Biochemist: The target is a bacterial nucleotidyltransferase, with this sequence: MKRDGVLRILAANREKLGRFSVKSIALFGSVARDEAVPGSDIDLLVEFSEPVGLFDFIRLKNHLEDLLQAPVDLVTPDALKDRIREKILREAIRAA

The starting nanobody, numbered sequentially like the target, is: QVQLVESGGGLVRPGGSLRLSCAASGSISDFYYVGWYRQAPGKQRELVARIYRGGSTEYADSVKGRFTISRDNAKNAVYLQMNSLKPEDTAVYYCNAGLSRYIDQEYWGQGTQVTVSS

Predicted complex (target, then binder):
Amino acid sequence: MKRDGVLRILAANREKLGRFSVKSIALFGSVARDEAVPGSDIDLLVEFSEPVGLFDFIRLKNHLEDLLQAPVDLVTPDALKDRIREKILREAIRAA
Amino acid sequence: QVQLVESGGGLVRPGGSLRLSCAASGSISDFYYVGWYRQAPGKQRELVARIYRGGSTEYADSVKGRFTISRDNAKNAVYLQMNSLKPEDTAVYYCNAGLSRYIDQEYWGQGTQVTVSS
């Protein structure tokens, strides 16, 4: 899985992501740095246009895994551990 | 809401075996990790075993070779097989799960009692 490929797929699916109440989605972690190995999770940072429940959050995660054909670690900015939040926000690359 | 439910605890003699099960109200495969902690009276809760979504596992040194954690996605459960049980294994065992390695949020079951006595 390559950074630019992931970004293209997410951008191409912007309208469908909106149906999940996604306001924005960004790539971070090893894929964003082009350092991923086979089997690496795709790390995604999502903001929602309105609050979503846990069930809908998991439904989105599963959709993204089907779309990207890879494991996804999906998080919101507010849920990030304090000590890593600034680093993740700095490295994140908005895809959609 | 995520609910984790443990089962399989009980009273067993030293040297015996038990298998604990953890089921989730959703799919167990949705979690980045699922594991087991235990807490004996007067002691702090300690990690026993954990299985990650990719299949890797980790164990406390005190249970290596005796306990095996496994995941069965078809049965939607994580198991802890406990063999060669010792009185020191007596504790409440808790299932624990997390959705991400980047999030502090974890989910806990209510616990199941394991008692090993002669």

Structural biologist: All the structures and effects on binding here are a model's predictions, presumably reasonable guesses, and none is measured.

Biochemist: The first mutant is Y32H, in the nanobody's CDR1. Would you keep it or drop it?

Structural biologist: Keep it; predicted binding improves, and it becomes the parent, our best design so far. Tyrosine only grazes the target's D41. Histidine hydrogen-bonds to the target's D41, K61, D73 and V72 backbone. Its compact ring can both donate and accept hydrogen bonds, which probably suits this patch of mixed charges. The nanobody's R53 also shifts from the target's D41 and V72 toward N62.

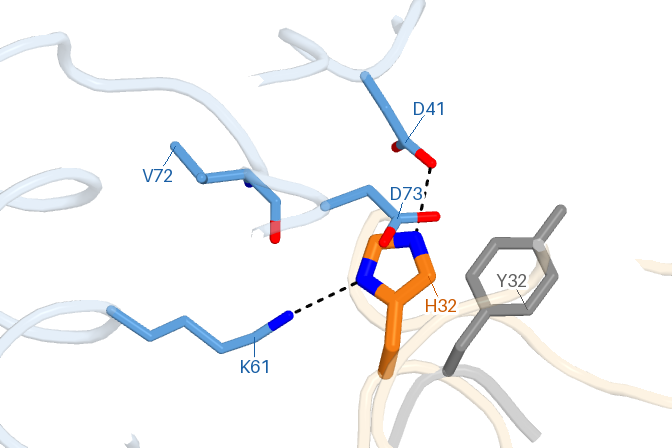
Y32H near the target's D41, K61, V72 and D73, with the old side chain gray, the new one orange and target residues blue. Throughout, dashed lines are the polar contacts of just the one model drawn; some don't hold up in repeat predictions, and the text doesn't count them.

Biochemist: Next come I103T and D104S together, in CDR3. Tighter or looser than the parent?

Structural biologist: Tighter, by prediction, so both swaps carry forward. Isoleucine rests against the target's V75 and A79, while threonine stays against A79 and hydrogen-bonds to its backbone. Aspartate lies against the target's K81, which serine only brushes. The new hydrogen bond may help, but I can't divide the credit between the swaps.

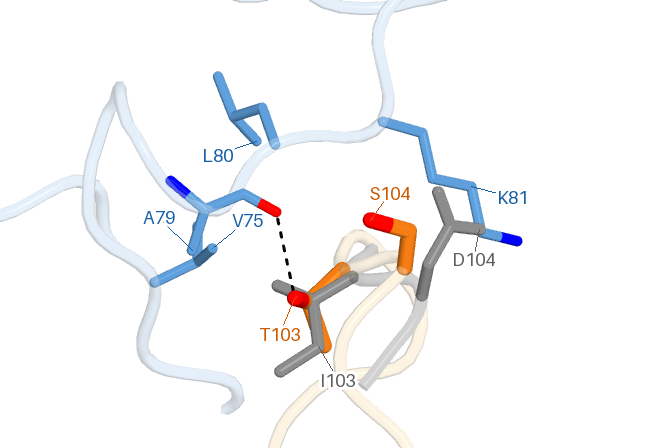
I103T and D104S with the target's V75, A79, L80 and K81.

Biochemist: Would L99R, also in CDR3, make a stronger or a weaker candidate?

Structural biologist: Weaker, the model suggests. Both side chains touch the target's L54, but arginine brings a charge to a hydrophobic helix surface, probably a poor match. The nanobody's H32 and T103 also lose their hydrogen bonds to the target's D73 and A79, respectively.

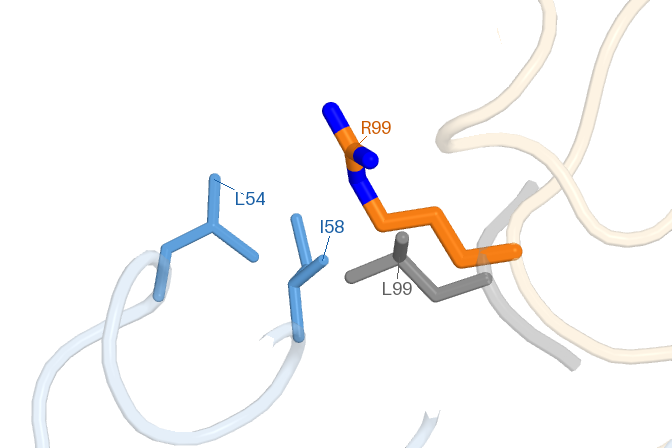
L99R beside the target's L54 and I58.

Biochemist: Do we keep or drop H32L?

Structural biologist: Drop it; predicted binding suffers badly. Leucine's side chain can't hydrogen-bond, so histidine's network gives way to faint contact with the target's D41 and D73. The nanobody's R53 loses its hydrogen bond to the target's N62 too. This site seems to need polar atoms.

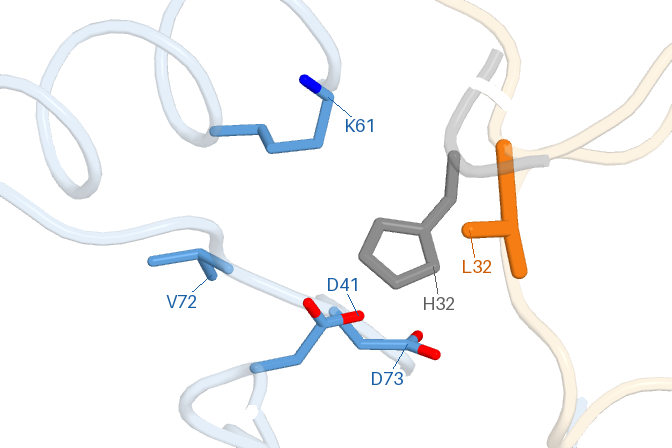
H32L among the target's D41, K61, V72 and D73.

Biochemist: Is S100A, in CDR3, a tighter or a looser binder?

Structural biologist: Much looser, as computed; the model can't place the nanobody reliably. The parent's serine hydrogen-bonds to the target's D73 and nestles against V75. Alanine lacks only the hydroxyl, so I infer that this hydrogen bond matters a great deal.

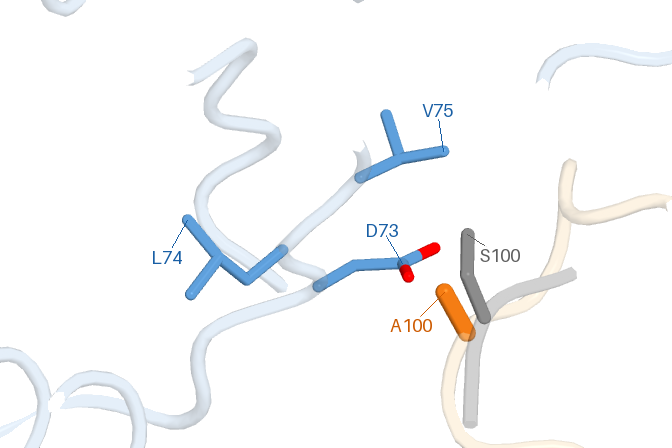
S100A with the target's D73, L74 and V75.

Biochemist: And its neighbor, R101Y: stronger or weaker?

Structural biologist: Far weaker, it seems from the prediction. Arginine forms salt bridges with the target's D43 and D73. Neutral tyrosine keeps only the backbone hydrogen bond to D73, and much of the nanobody's H32 network goes as well. These acidic residues apparently favor a positive partner.

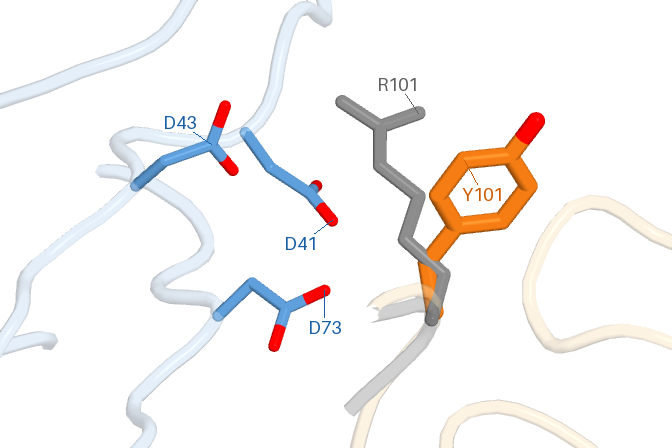
R101Y facing the target's D41, D43 and D73.

Biochemist: Would you keep Y52I, in CDR2?

Structural biologist: I'd drop it; modelled binding suffers. Tyrosine and isoleucine both just skim the target's D41, and nothing else changes at the interface, so the contacts don't explain this one.

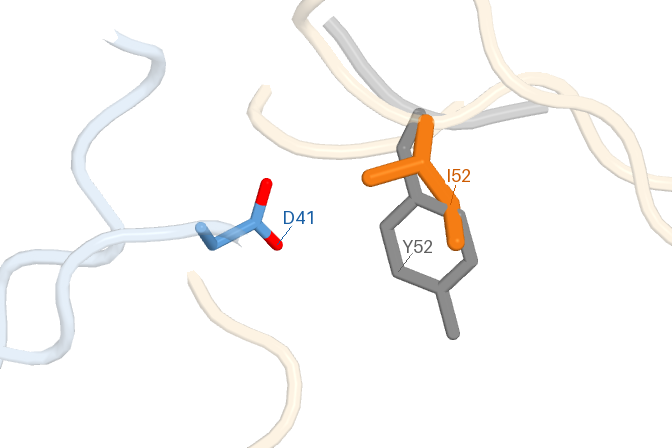
Y52I near the target's D41.

Biochemist: What about Y102G with T103K, in CDR3? Tighter or looser?

Structural biologist: Predicted to be far looser, with no trustworthy binding arrangement. The parent's tyrosine sits against the target's F28, D73, I84 and I88, hydrogen-bonds to D43 and pairs its backbone with K81's. Glycine removes that whole side chain, while lysine replaces the threonine bonded to the target's A79. Losing the ring is a plausible cause, but either swap could contribute.

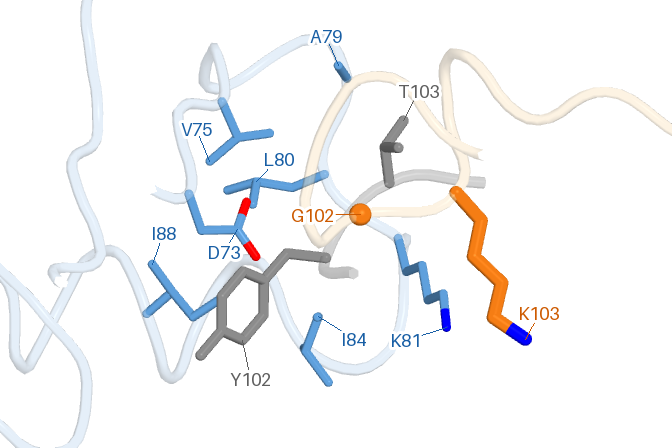
Y102G and T103K laid onto the parent's pose, with the target's V75, A79, K81, I84 and I88.

Biochemist: Do Y52L and G54S, both in CDR2, give a stronger candidate or a weaker one?

Structural biologist: Much weaker, going by the model. Leucine is as marginal at the target's D41 as tyrosine is. Serine makes fuller contact with the target's P71 than glycine does, but the nanobody's H32 loses its hydrogen bond to the target's K61. That hardly explains so large a decline, and neither swap is isolated.

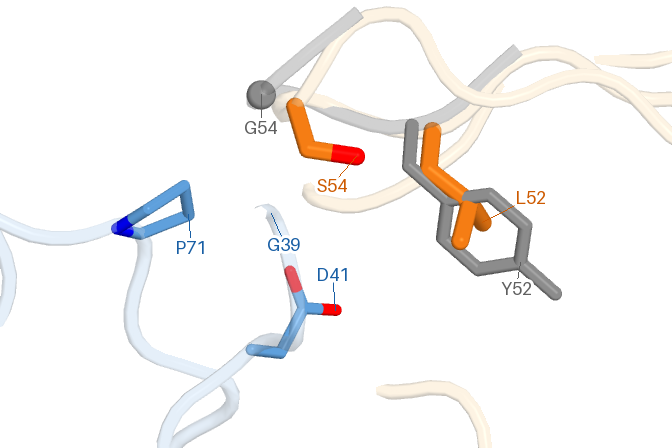
Y52L and G54S with the target's G39, D41 and P71.

Biochemist: Take G54F by itself. Keep or drop?

Structural biologist: Drop it; binding is expected to suffer. Phenylalanine leans on the target's P71, which glycine scarcely reaches, and CDR3 gains some contacts. But the nanobody's H32 loses its hydrogen bonds to the target's K61 and V72 backbone. A side chain here may nudge that polar network out of position.

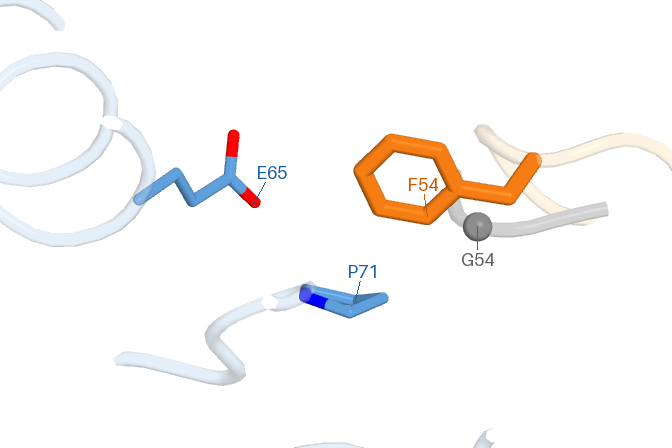
G54F beside the target's E65 and P71.

Biochemist: Relative to the parent, is S104W tighter or looser?

Structural biologist: Far looser in the prediction. Serine has little contact with the target, whereas tryptophan lies against its K81. Yet the nanobody's H32 again loses its bonds to the target's K61 and V72. The bulky ring may shift how the nanobody sits, costing more than the added contact earns.

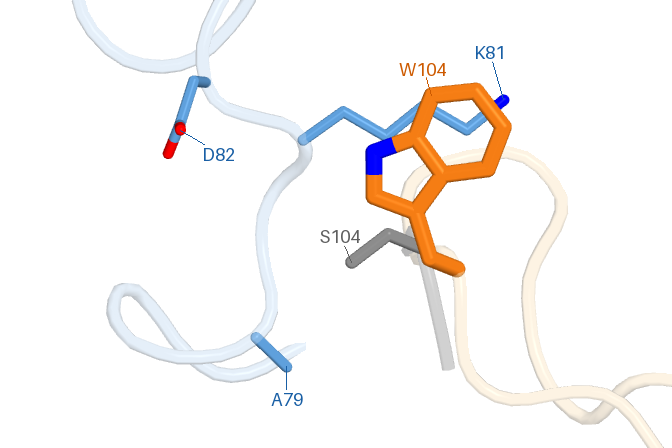
S104W with the target's A79, K81 and D82.

Biochemist: Is R53F in CDR2, combined with S104H, stronger or weaker?

Structural biologist: Much weaker, the model indicates. Arginine makes a salt bridge with the target's E65 and a hydrogen bond to N62. Phenylalanine offers neither, merely touching E65 and P71. Histidine at 104 contacts the target's K81, while the neighboring T103 loses its hydrogen bond to the target's A79. Both swaps are suspects.

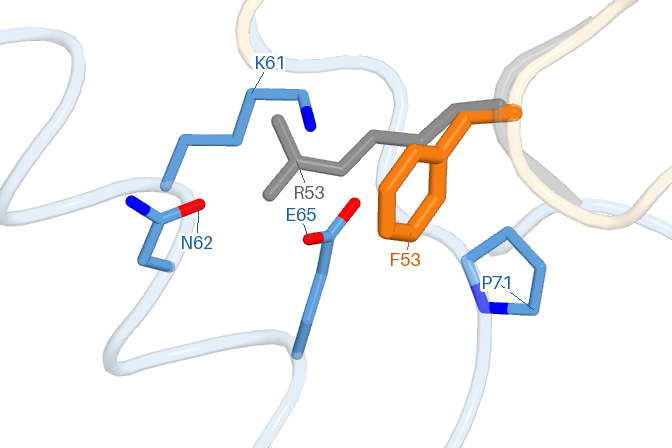
R53F among the target's K61, N62, E65 and P71.

Biochemist: Would you keep or drop D30N, in CDR1, paired with Y102R?

Structural biologist: Drop it; predicted binding suffers severely, and the model finds no convincing complex. The parent's D30 touches the target's I58, and asparagine is similar in shape. Arginine at 102 is more drastic, putting a flexible, charged chain where a ring meets the target's F28, I84 and I88. I suspect that swap more, though this pair can't establish it.

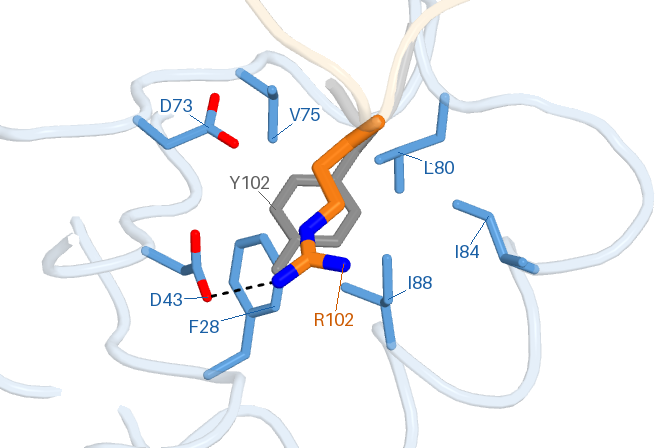
Y102R with the target's F28, D43, D73, I84 and I88.

Biochemist: Back at position 99, is L99Y tighter or looser?

Structural biologist: Tighter, as modelled, and it becomes the parent. Leucine contacts the target's L54, while tyrosine spans both L54 and I58, with no other contacts lost. A broad, uncharged ring probably covers this hydrophobic helix face better than either leucine or arginine.

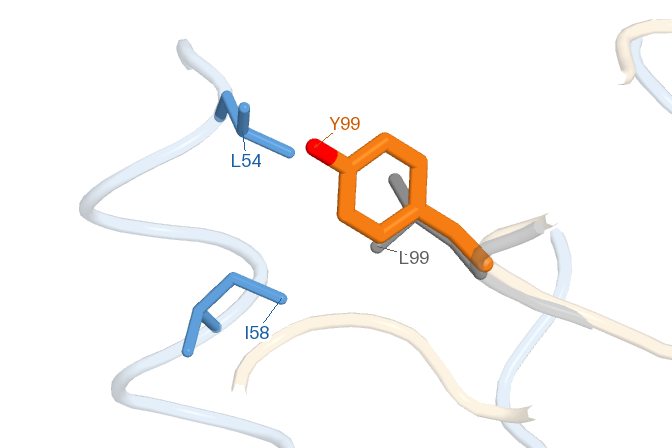
L99Y beside the target's L54 and I58.

Biochemist: On that parent, is the reversion H32Y stronger or weaker?

Structural biologist: Weaker, by the model's estimate. Tyrosine hydrogen-bonds to the target's D41 and touches V72 and D73, but lacks histidine's bonds to K61, D73 and the V72 backbone. The nanobody's R101 also loses a salt bridge that the parent makes to the target's D41. A hydroxyl seems only a partial substitute for histidine's ring nitrogens.

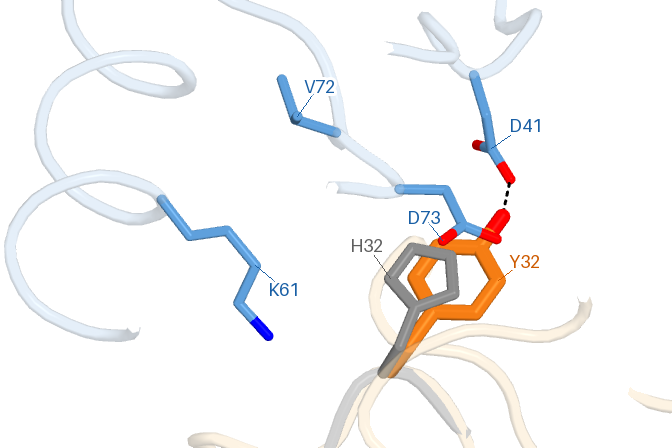
H32Y among the target's D41, K61, V72 and D73.

Biochemist: Keep or drop Y99L with S104I?

Structural biologist: Drop it; computed binding suffers. Leucine touches the target's L54 and F57 but gives up tyrosine's contact with I58. Isoleucine matches what serine does in this parent, contacting the target's K81 and pairing backbones with A79. The earlier single swap points toward position 99, though isoleucine's share is unknown.

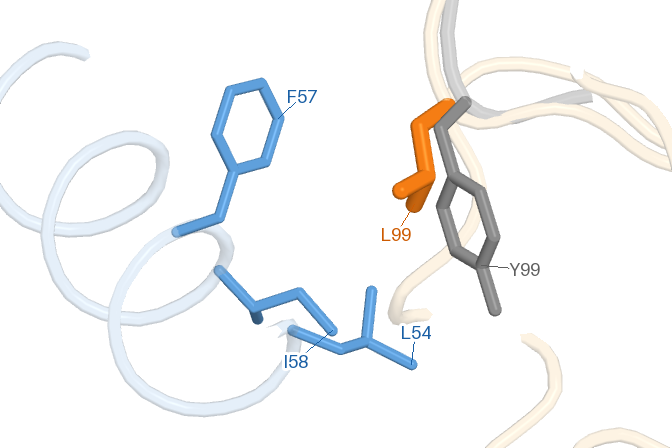
Y99L with the target's L54, F57 and I58.

Biochemist: Does S100K plus R101N bind more tightly or more loosely?

Structural biologist: Much more loosely, the model predicts, and it settles on no reliable placement. Lysine removes serine's hydroxyl next to the target's D73, and asparagine can't replace arginine's salt bridges to the target's D41, D43 and D73. Moving the positive charge along by a residue apparently doesn't compensate, though the two effects can't be separated.

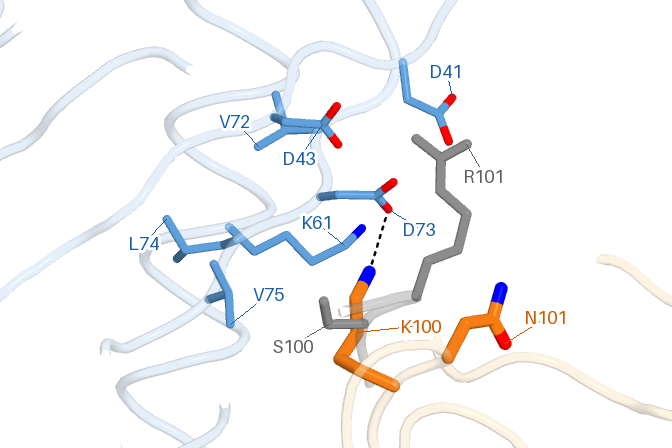
S100K and R101N with the target's D41, D43, D73 and V75.

Biochemist: Is S100F alone a stronger or a weaker candidate?

Structural biologist: Far weaker in the model, which can't say with confidence how it would sit. Phenylalanine can't make serine's hydrogen bond to the target's D73 and may crowd V75. Since little alanine also fares badly, the missing hydroxyl is the likely common cause.

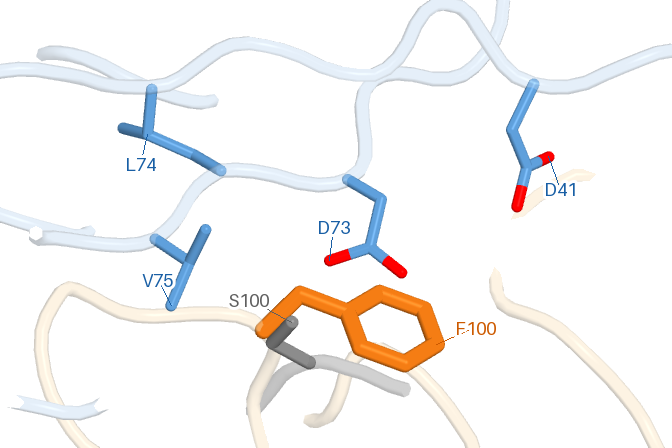
S100F laid onto the parent's pose, with the target's D41, D73, L74 and V75.

Biochemist: Would you keep R53K or drop it?

Structural biologist: Drop it; predicted binding declines. Lysine preserves the salt bridge to the target's E65 and the hydrogen bond to N62. It loses arginine's contact with the target's K61, although that also separates like charges. Perhaps arginine's broad, flat tip fits this helix better, but the contacts offer only a thin explanation.

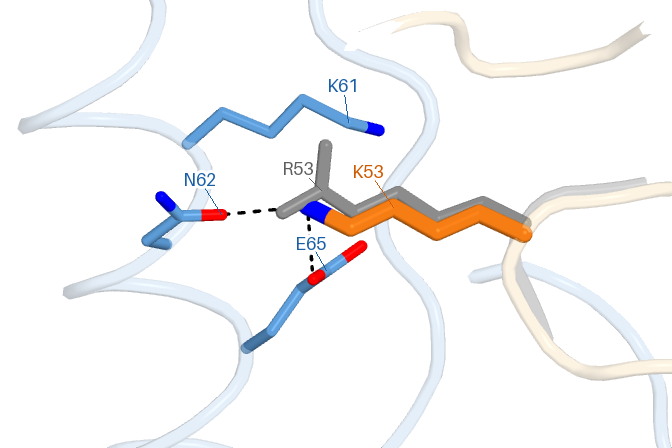
R53K beside the target's K61, N62 and E65.

Biochemist: Which design comes out best overall?

Structural biologist: The one carrying Y32H, L99Y, I103T and D104S. It is predicted to bind far better than the starting nanobody, with a confidently modelled interface. Its sequence is: QVQLVESGGGLVRPGGSLRLSCAASGSISDFHYVGWYRQAPGKQRELVARIYRGGSTEYADSVKGRFTISRDNAKNAVYLQMNSLKPEDTAVYYCNAGYSRYTSQEYWGQGTQVTVSS

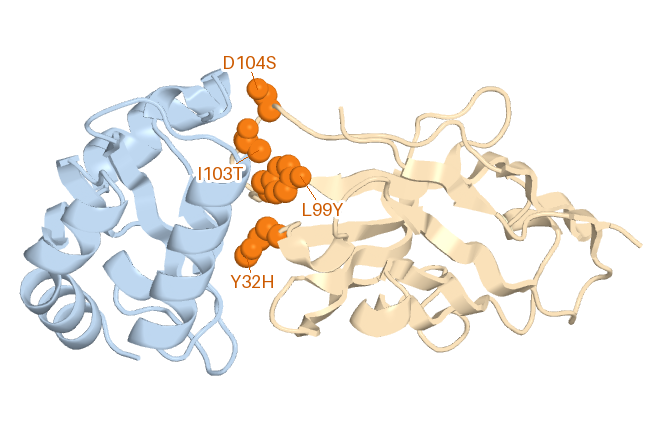
The final complex, with the target pale blue, the nanobody pale orange and the side chains changed from the start as orange spheres.

Biochemist: So what does this target want from a binder?

Structural biologist: The predictions favor a precise polar fit around the target's D41, D43 and D73. On the nanobody, that means histidine at 32 for hydrogen bonding, serine at 100 for its small hydroxyl side chain, and arginine at 101 for salt bridges. Arginine at 53 extends the fit to the target's N62 and E65.

They also favor aromatic rings on the hydrophobic surfaces: the nanobody's Y99 against the target's L54 and I58, and its Y102 against the target's F28, I84 and I88, although 102 changes only in double mutants. Small, polar T103 and S104 do well as a pair beside the target's A79 and K81.

In the nanobody, the predictions argue against a nonpolar side chain at 32 or 100, a positive charge at 99, losing the charge at 101, replacing Y52 or G54, and tryptophan at 104. Extra contact at the edges tends not to pay when it comes with the loss of the central hydrogen bonds.